# Replacements in a minibinder against a Spirochaetales tetratricopeptide repeat protein

The target was a tetratricopeptide repeat protein from Spirochaetales.

Target sequence: MGDDSTIPKNGFTKTTRAPALTPQQKTALIRKGNEFFNNGKYEEAKRIFLTVKYSDGLIRIGDYYAKKNNALEAIRMYWVAPEPKRVSEMAEKIAGVIRIWMNESKEIQKE

Starting binder: MNKEKLIKALALYKLLKEIAEKPEEAAEPFTKEEIEAVHKEAKKEFSKMSKKDVIKYVKEELEEVMKKKKEEDNMMYNVLEIFLRSLLEFLEN

Computed backbone of the complex, before any changes:
């Protein structure tokens, strides 16, 4: 029977006691996530920041997505962080983009 | 009206709506395949709709979003409201 170890790992599979991370474990994971982030490994950093629920890290991932014009994932990160002010700012930015899209064809031709 | 831009906006709305409807789903961004599938669906759905039909759709979606805001404490419905009102403003003007 396969004791295969390729079974999905949850990152926090300490017995079903489900105590969250100790403060020391949380700190170590945050440090690792920051290391990934600083090395441009944003998806790896994101997974760690989601696991430890590190709001400042998730906001930085959101900022990364926003800079890449990925509004969907930026909003997702800001919402999960949570950072409701930036969710609202992104919503208004998206509304602005829609305004630009709709207005682009109004003045193209006089016809 | 610019139909391609409108379809793009409506596809984006559908993606935002998926985020709002799965509040516990924080883990993974949309795949490229998922984004493309939503865009294809939006194109199929809205390509033959008149401007009047799209306005009706947007108004019906806005009504549902306002209903959801009363039922749930989920700020993403505020995002959906802003999106739909902005779109409706340009469709009606």

All structures and binding outcomes here were computed, so none should be taken as a measurement.

## 1. Leu6 to Ser

Against the target, the Leu6 to Ser mutant was predicted to perform worse than the parent sequence, meaning the best design so far. In the binder's first helix, Leu6 only grazed target Met102, and serine made no lasting contact. Even that marginal hydrophobic contact may have been useful.

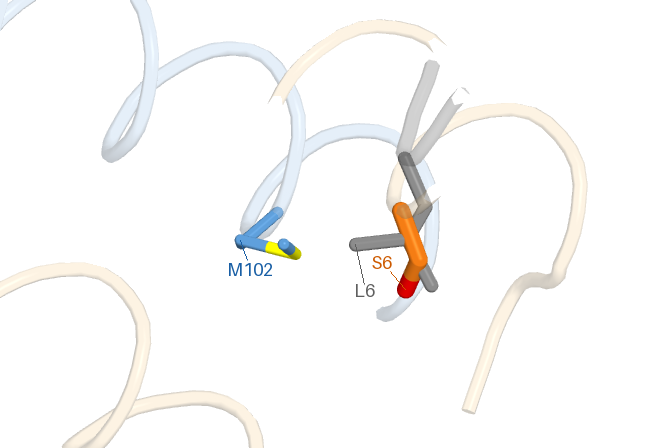
Leu6 to Ser beside target Met102, with the old side chain gray, the new one orange and the target blue. Throughout, dashed lines are the polar contacts of just the one model drawn; the discussion ignores those that don't recur across predictions.

## 2. Lys8 to Asn

Lys8 to Asn left the design a weaker predicted binder. Both side chains lay against target Trp101 from helix 1, but the backbone hydrogen bond from binder Glu25 to target Arg76 disappeared. Lysine's long, positively charged side chain plausibly suited the aromatic ring better than a short amide did.

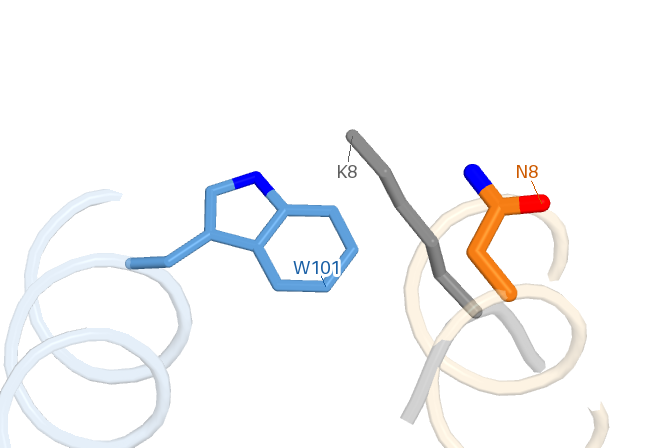
Lys8 to Asn beside target Trp101.

## 3. Ile19 to Val, Phe30 to Ile, Met75 to Phe

The mutant combining Ile19 to Val, Phe30 to Ile and Met75 to Phe bound less tightly than the parent sequence in the model. In helix 1, Val19 kept target Arg76 but lost Trp79. Loop residue Ile30 kept the backbone hydrogen bond to target Glu73 while trading Leu72 for Arg76. In helix 4, Phe75 added target Trp79 and Pro82 to Pro84 and Val87. The lost packing may have outweighed the gains, but no single replacement could be blamed.

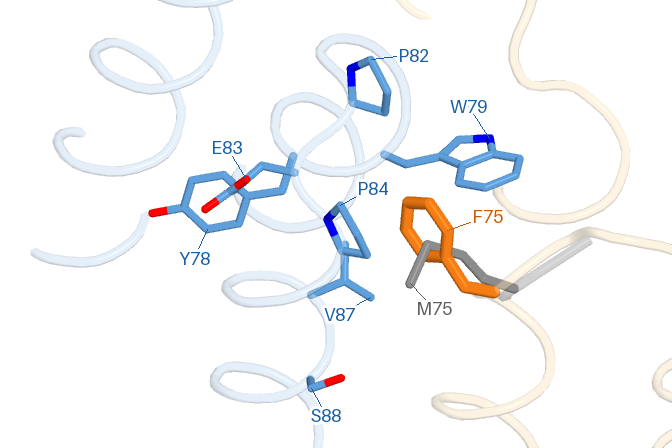
Met75 to Phe among target residues including Trp79, Pro82, Pro84 and Val87.

## 4. Met76 to Lys

Carrying Met76 to Lys, the binder fell far short of the parent sequence in predicted binding. Met76, in helix 4, had nestled against target Ile75 and Trp79, whereas the mutant could not be placed reliably on the target. A charge on that hydrophobic patch was the likely problem.

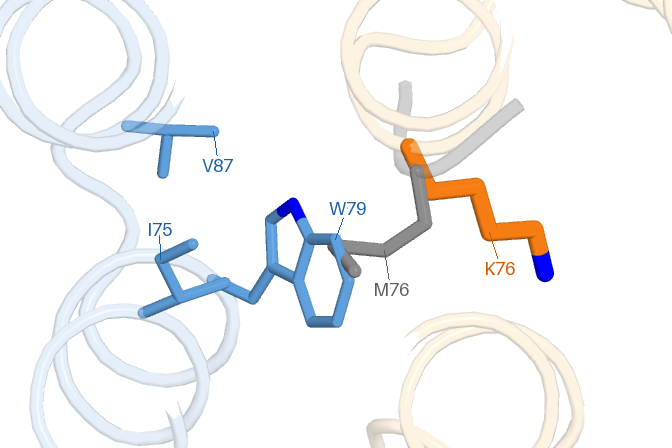
Met76 to Lys with target Ile75, Trp79 and Val87.

## 5. Glu28 to Trp, Met76 to Trp, Ile82 to Trp

When Glu28 to Trp, Met76 to Trp and Ile82 to Trp went in together, computed affinity fell sharply. Loop residue Glu28 had brushed target Arg76. In helix 4, Met76 had met target Ile75 and Trp79, and Ile82 target Ala91. No dependable binding geometry emerged, so crowding by the bulky rings was only a guess.

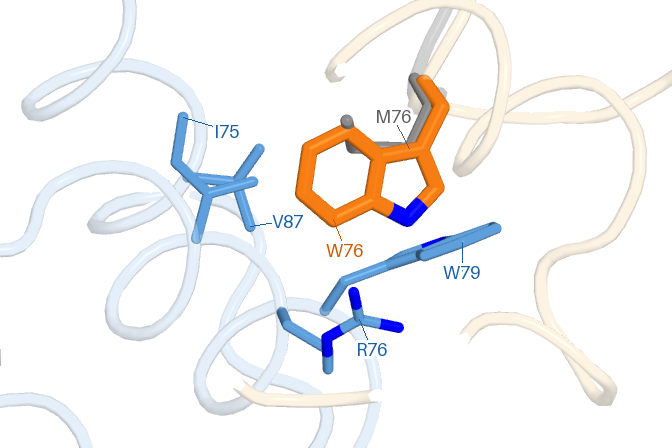
Met76 to Trp, overlaid on the parent sequence's pose, with target Ile75, Arg76, Trp79 and Val87.

## 6. Phe30 to Leu

Phe30 to Leu was expected to leave the binder holding the target less tightly. Phe30 had rested on target Leu72 and made a backbone hydrogen bond to Glu73, while leucine scarcely reached either. Binder Ile19 also lost target Trp79, and binder Glu25 its bond to target Arg76. The aromatic ring may have helped seat the whole loop.

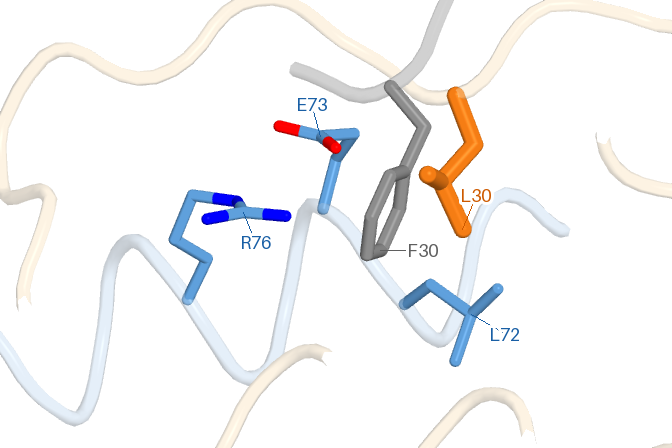
Phe30 to Leu with target Leu72, Glu73 and Arg76.

## 7. Lys8 to Ile, Ile19 to Asp, Pro29 to Glu

The form with Lys8 to Ile, Ile19 to Asp and Pro29 to Glu was predicted to perform far worse than the parent sequence. Lys8 had contacted target Trp101, Ile19 target Arg76 and Trp79, and loop residue Pro29 target Glu73. The mutant's placement was too uncertain to interpret. A carboxylate against target Trp79 or beside acidic Glu73 could have been costly, though neither was tested alone.

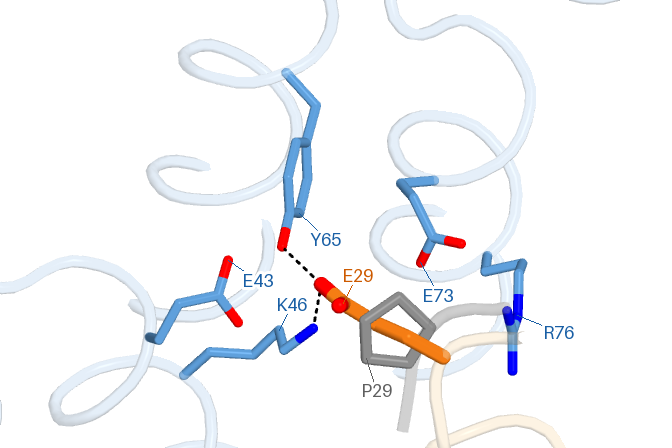
Pro29 to Glu with target Glu43, Lys46, Tyr65, Glu73 and Arg76.

## 8. Glu24 to Pro

Glu24 to Pro made the design a stronger predicted binder and was carried forward. This loop position had lacked a stable contact, but proline settled against target Trp79 and Val80. Binder Ala27 gained target Arg76, while binder Pro23 gave up target Trp79 and binder Glu25 its bond to target Arg76. Proline's nonpolar ring probably suited this patch and may have stiffened the loop.

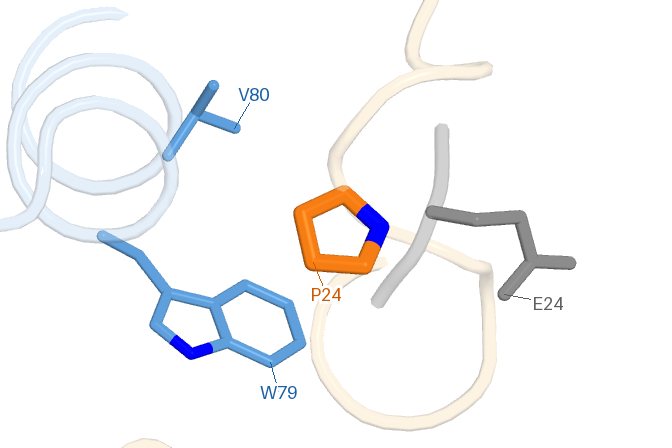
Glu24 to Pro with target Trp79 and Val80, the earlier binder overlaid on the mutant's pose.

## 9. Pro29 to Leu

In the model, the Pro29 to Leu mutant bound much less tightly than the new parent sequence. Proline had leaned on target Glu73, whereas leucine lay against Arg76. Binder Ala27 lost that arginine, and binder Leu12 lost target Trp101. A large hydrophobic side chain apparently fitted poorly in these charged surroundings.

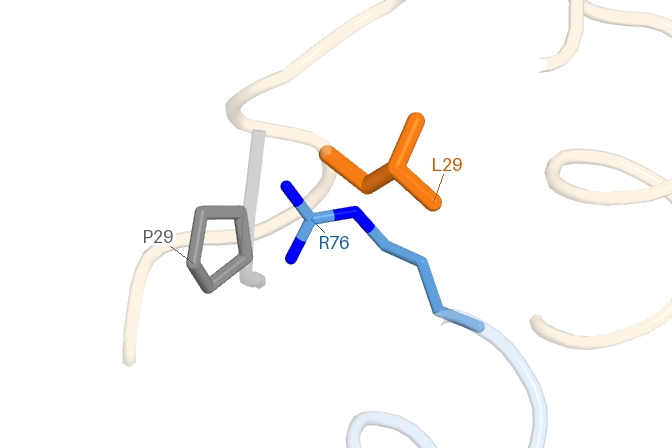
Pro29 to Leu with target Arg76, the earlier binder overlaid on the mutant's pose.

## 10. Leu12 to Thr

When Leu12 to Thr was introduced, predicted affinity fell. From helix 1, Leu12 had bridged target Leu72 and Trp101, but threonine merely skimmed Ile94. Binder Ala9 also lost target Trp101. Binder Ile82 gained packing on target Glu92, and binder Ser86 a hydrogen bond to target Arg99, seemingly too little to replace leucine's hydrophobic reach.

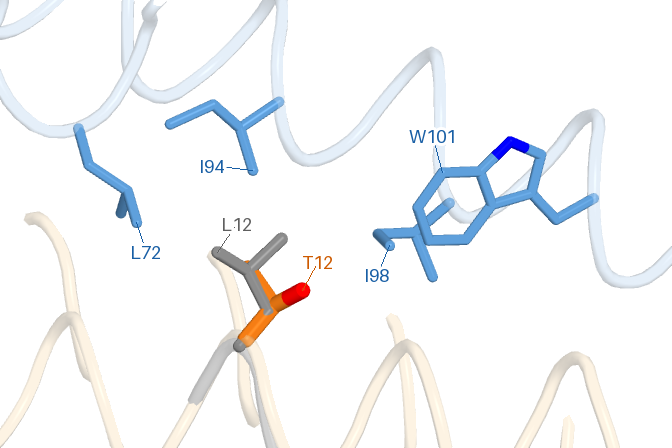
Leu12 to Thr with target Leu72, Ile94, Ile98 and Trp101.

## 11. Lys8 to Glu

Lys8 to Glu was expected to loosen the binder's grip. Glutamate hardly touched target Trp101, where lysine had packed. Binder Leu12 lost that ring too, and the salt bridge from binder Lys5 to target Glu104 broke. Together with the asparagine result, this suggested a preference for a long, positive side chain.

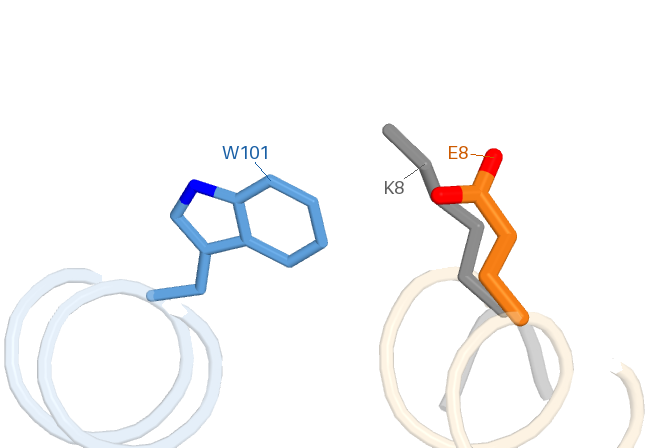
Lys8 to Glu beside target Trp101.

## 12. Lys5 to Phe

Against the target, the Lys5 to Phe form was computed to perform far worse than the parent sequence. Lys5, in helix 1, had packed against target Trp101 and formed a salt bridge with Glu104. Phenylalanine touched both, plus target Ser105 and Ile108, but could not pair charges. The salt bridge was presumably worth more than the wider contact.

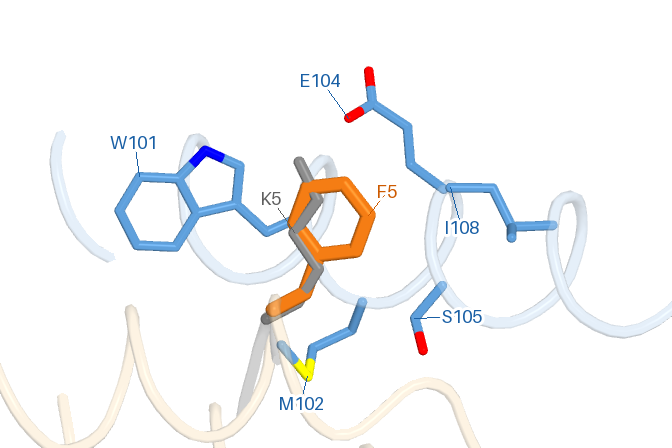
Lys5 to Phe with target Trp101, Met102, Glu104, Ser105 and Ile108.

## 13. Leu15 to Met

Leu15 to Met produced a weaker binder in the prediction. Either side chain reached target Leu72 from helix 1, although binder Leu12 lost target Trp101 in the mutant. The contacts at position 15 itself did not explain the decline.

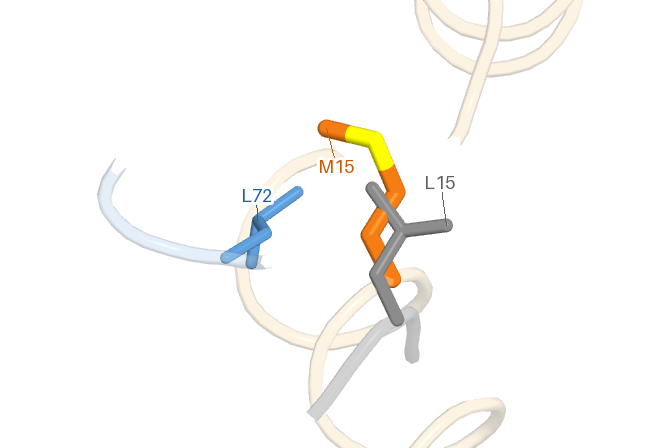
Leu15 to Met beside target Leu72.

## 14. Ser86 to Thr

The Ser86 to Thr mutant was predicted to bind more tightly and became the parent sequence. In helix 4, serine had only brushed target Ala95, while threonine fitted against Ala95, Ile98 and Arg99. Its extra methyl group likely filled a small gap without sacrificing the hydroxyl.

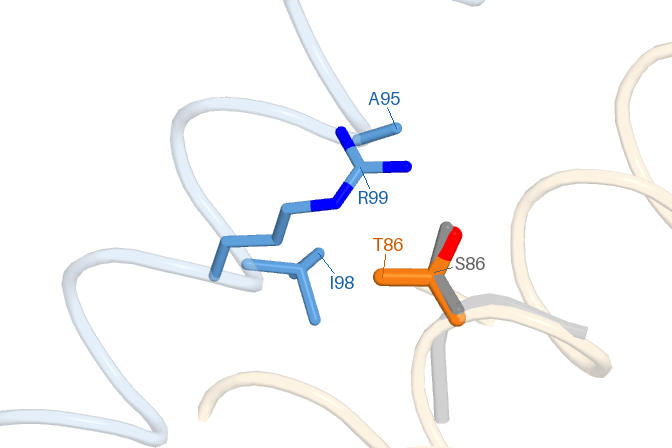
Ser86 to Thr with target Ala95, Ile98 and Arg99.

## 15. Met76 to His

With Met76 to His, the binder badly underperformed the parent sequence in modelled binding. Histidine kept target Trp79 but lost Ile75, while binder Pro29 picked up target Lys46. A rigid, polar ring seemed a poor substitute for flexible, hydrophobic methionine.

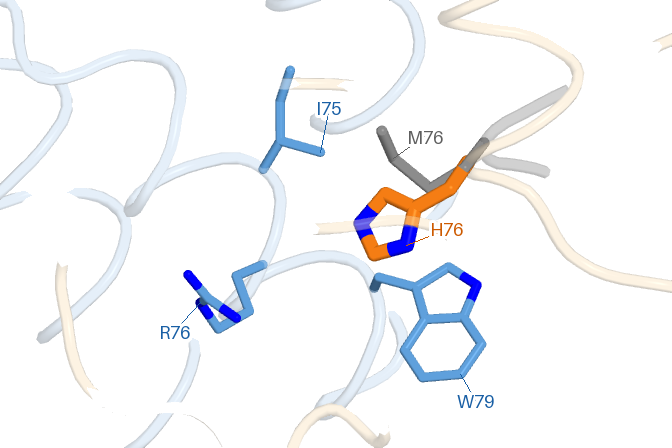
Met76 to His with target Ile75, Arg76 and Trp79.

## 16. Ile19 to Pro

When Ile19 to Pro went in, computed affinity dropped steeply. In this parent sequence, Ile19 had covered target Leu72, Arg76 and Trp79, of which proline kept only Trp79. Binder Leu12 lost target Leu72 and binder Ala27 lost target Arg76, though binder Pro29 gained target Lys46. Lacking a backbone amide hydrogen, proline may also have distorted helix 1.

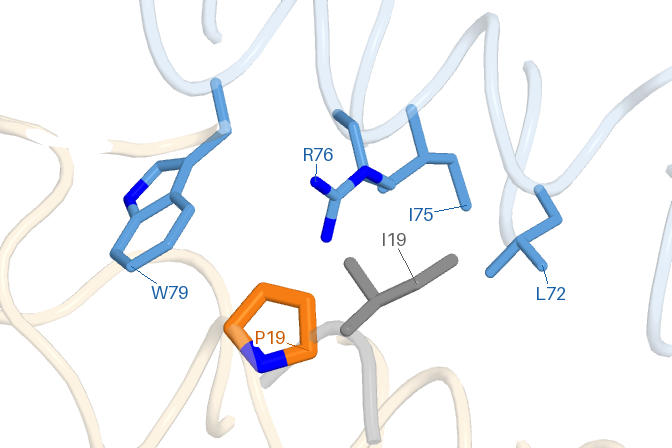
Ile19 to Pro with target Leu72, Ile75, Arg76 and Trp79.

## 17. Pro29 to Ser, Ile82 to Val, Phe90 to Ala

Pro29 to Ser, Ile82 to Val and Phe90 to Ala were together expected to tighten binding, and all were kept. Ser29 preserved the packing against target Glu73 and added hydrogen bonds to Lys46, Tyr65 and Glu73. Val82, like the isoleucine in this parent sequence, only grazed target Ala91, Glu92 and Ala95. In helix 4, Ala90 retained target Met102 and exchanged packing on Asn103 and Lys106 for a backbone hydrogen bond to Lys106. The new polar contacts were a plausible explanation, but no replacement's share was isolated.

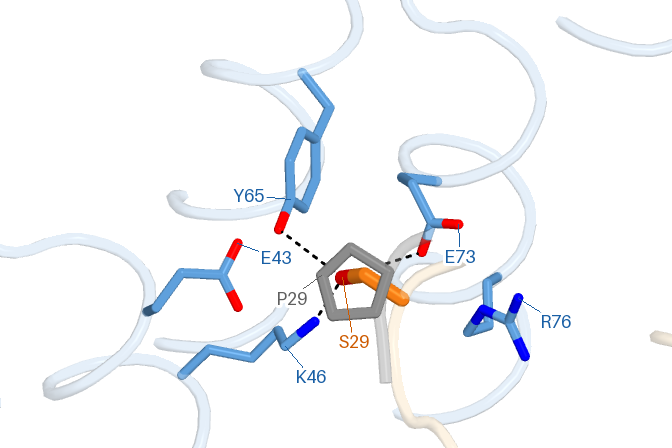
Pro29 to Ser with target Glu43, Lys46, Tyr65, Glu73 and Arg76.

## 18. Met76 to Gly

The Met76 to Gly form was predicted to perform worse than the updated parent sequence. Glycine lost target Ile75 and nearly lost Trp79, which binder Ala20 now contacted. The penalty was milder than for lysine or histidine, albeit in a different background, so an empty space may have cost less than an ill-suited side chain.

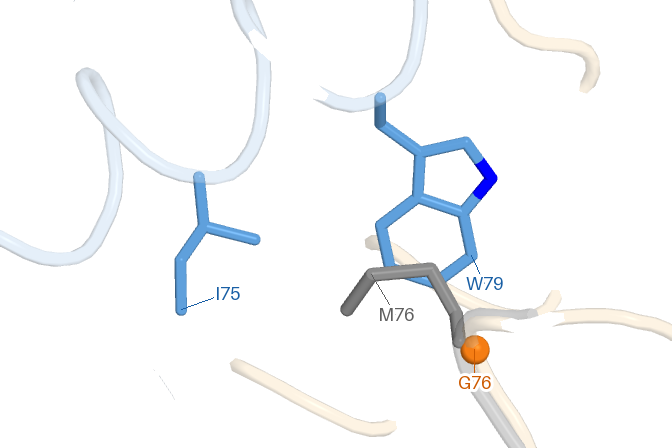
Met76 to Gly with target Ile75 and Trp79.

## 19. Tyr57 to Phe, Phe83 to His, Asn93 to Gln

Tyr57 to Phe, Phe83 to His and Asn93 to Gln left an about equally good predicted binder and were not kept. Position 57, in helix 3, made no lasting target contact either way. In helix 4, His83 kept target Ile98 but lost Ile94. Terminal Gln93 rested on target Lys106, which asparagine had only skimmed, and binder Leu91 gained target Met102. Gains and losses may have cancelled.

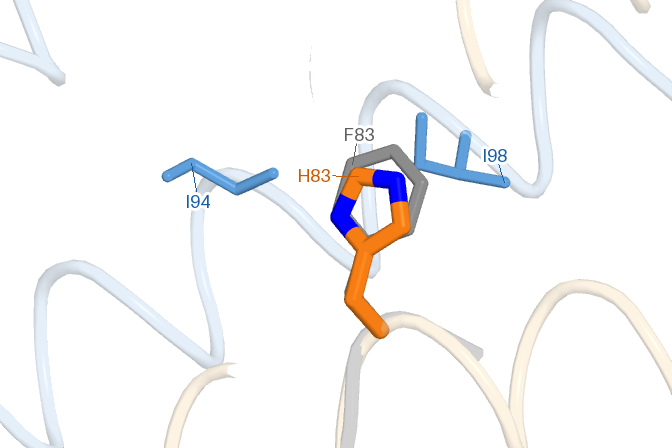
Phe83 to His with target Ile94 and Ile98.

## The final design and what the target wanted

The best design was mutant 17, which carried Glu24 to Pro, Pro29 to Ser, Ile82 to Val, Ser86 to Thr and Phe90 to Ala. Its interface was confidently modelled, and its predicted binding was far better than that of the starting binder.

Final binder: MNKEKLIKALALYKLLKEIAEKPPEAAESFTKEEIEAVHKEAKKEFSKMSKKDVIKYVKEELEEVMKKKKEEDNMMYNVLEVFLRTLLEALEN

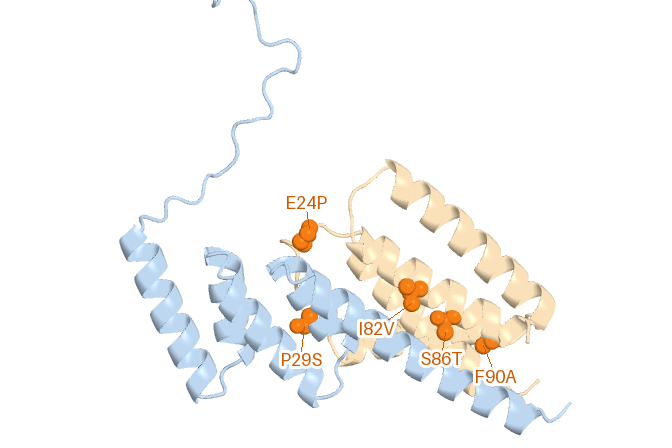
The final complex, with the target pale blue, the binder pale orange and the side chains that differ from the start as orange spheres.

The predictions favored hydrophobic coverage of target Leu72, Ile75 and Trp79 by binder Leu12, Leu15, Ile19, Phe30 and especially Met76, with Pro24 extending it to target Val80. Near target Trp101 and Glu104, they favored lysines at binder positions 5 and 8. Threonine at binder position 86 suited target Ala95, Ile98 and Arg99. A small hydrogen-bonding residue at position 29 appeared to suit target Lys46, Tyr65 and Glu73, although it was only tested alongside the smaller Val82 and Ala90.

The predictions disfavored lysine, histidine or glycine at binder position 76, proline at 19, leucine at 29, smaller side chains at 6, 12 or 30, and giving up the Lys5 salt bridge for broader packing.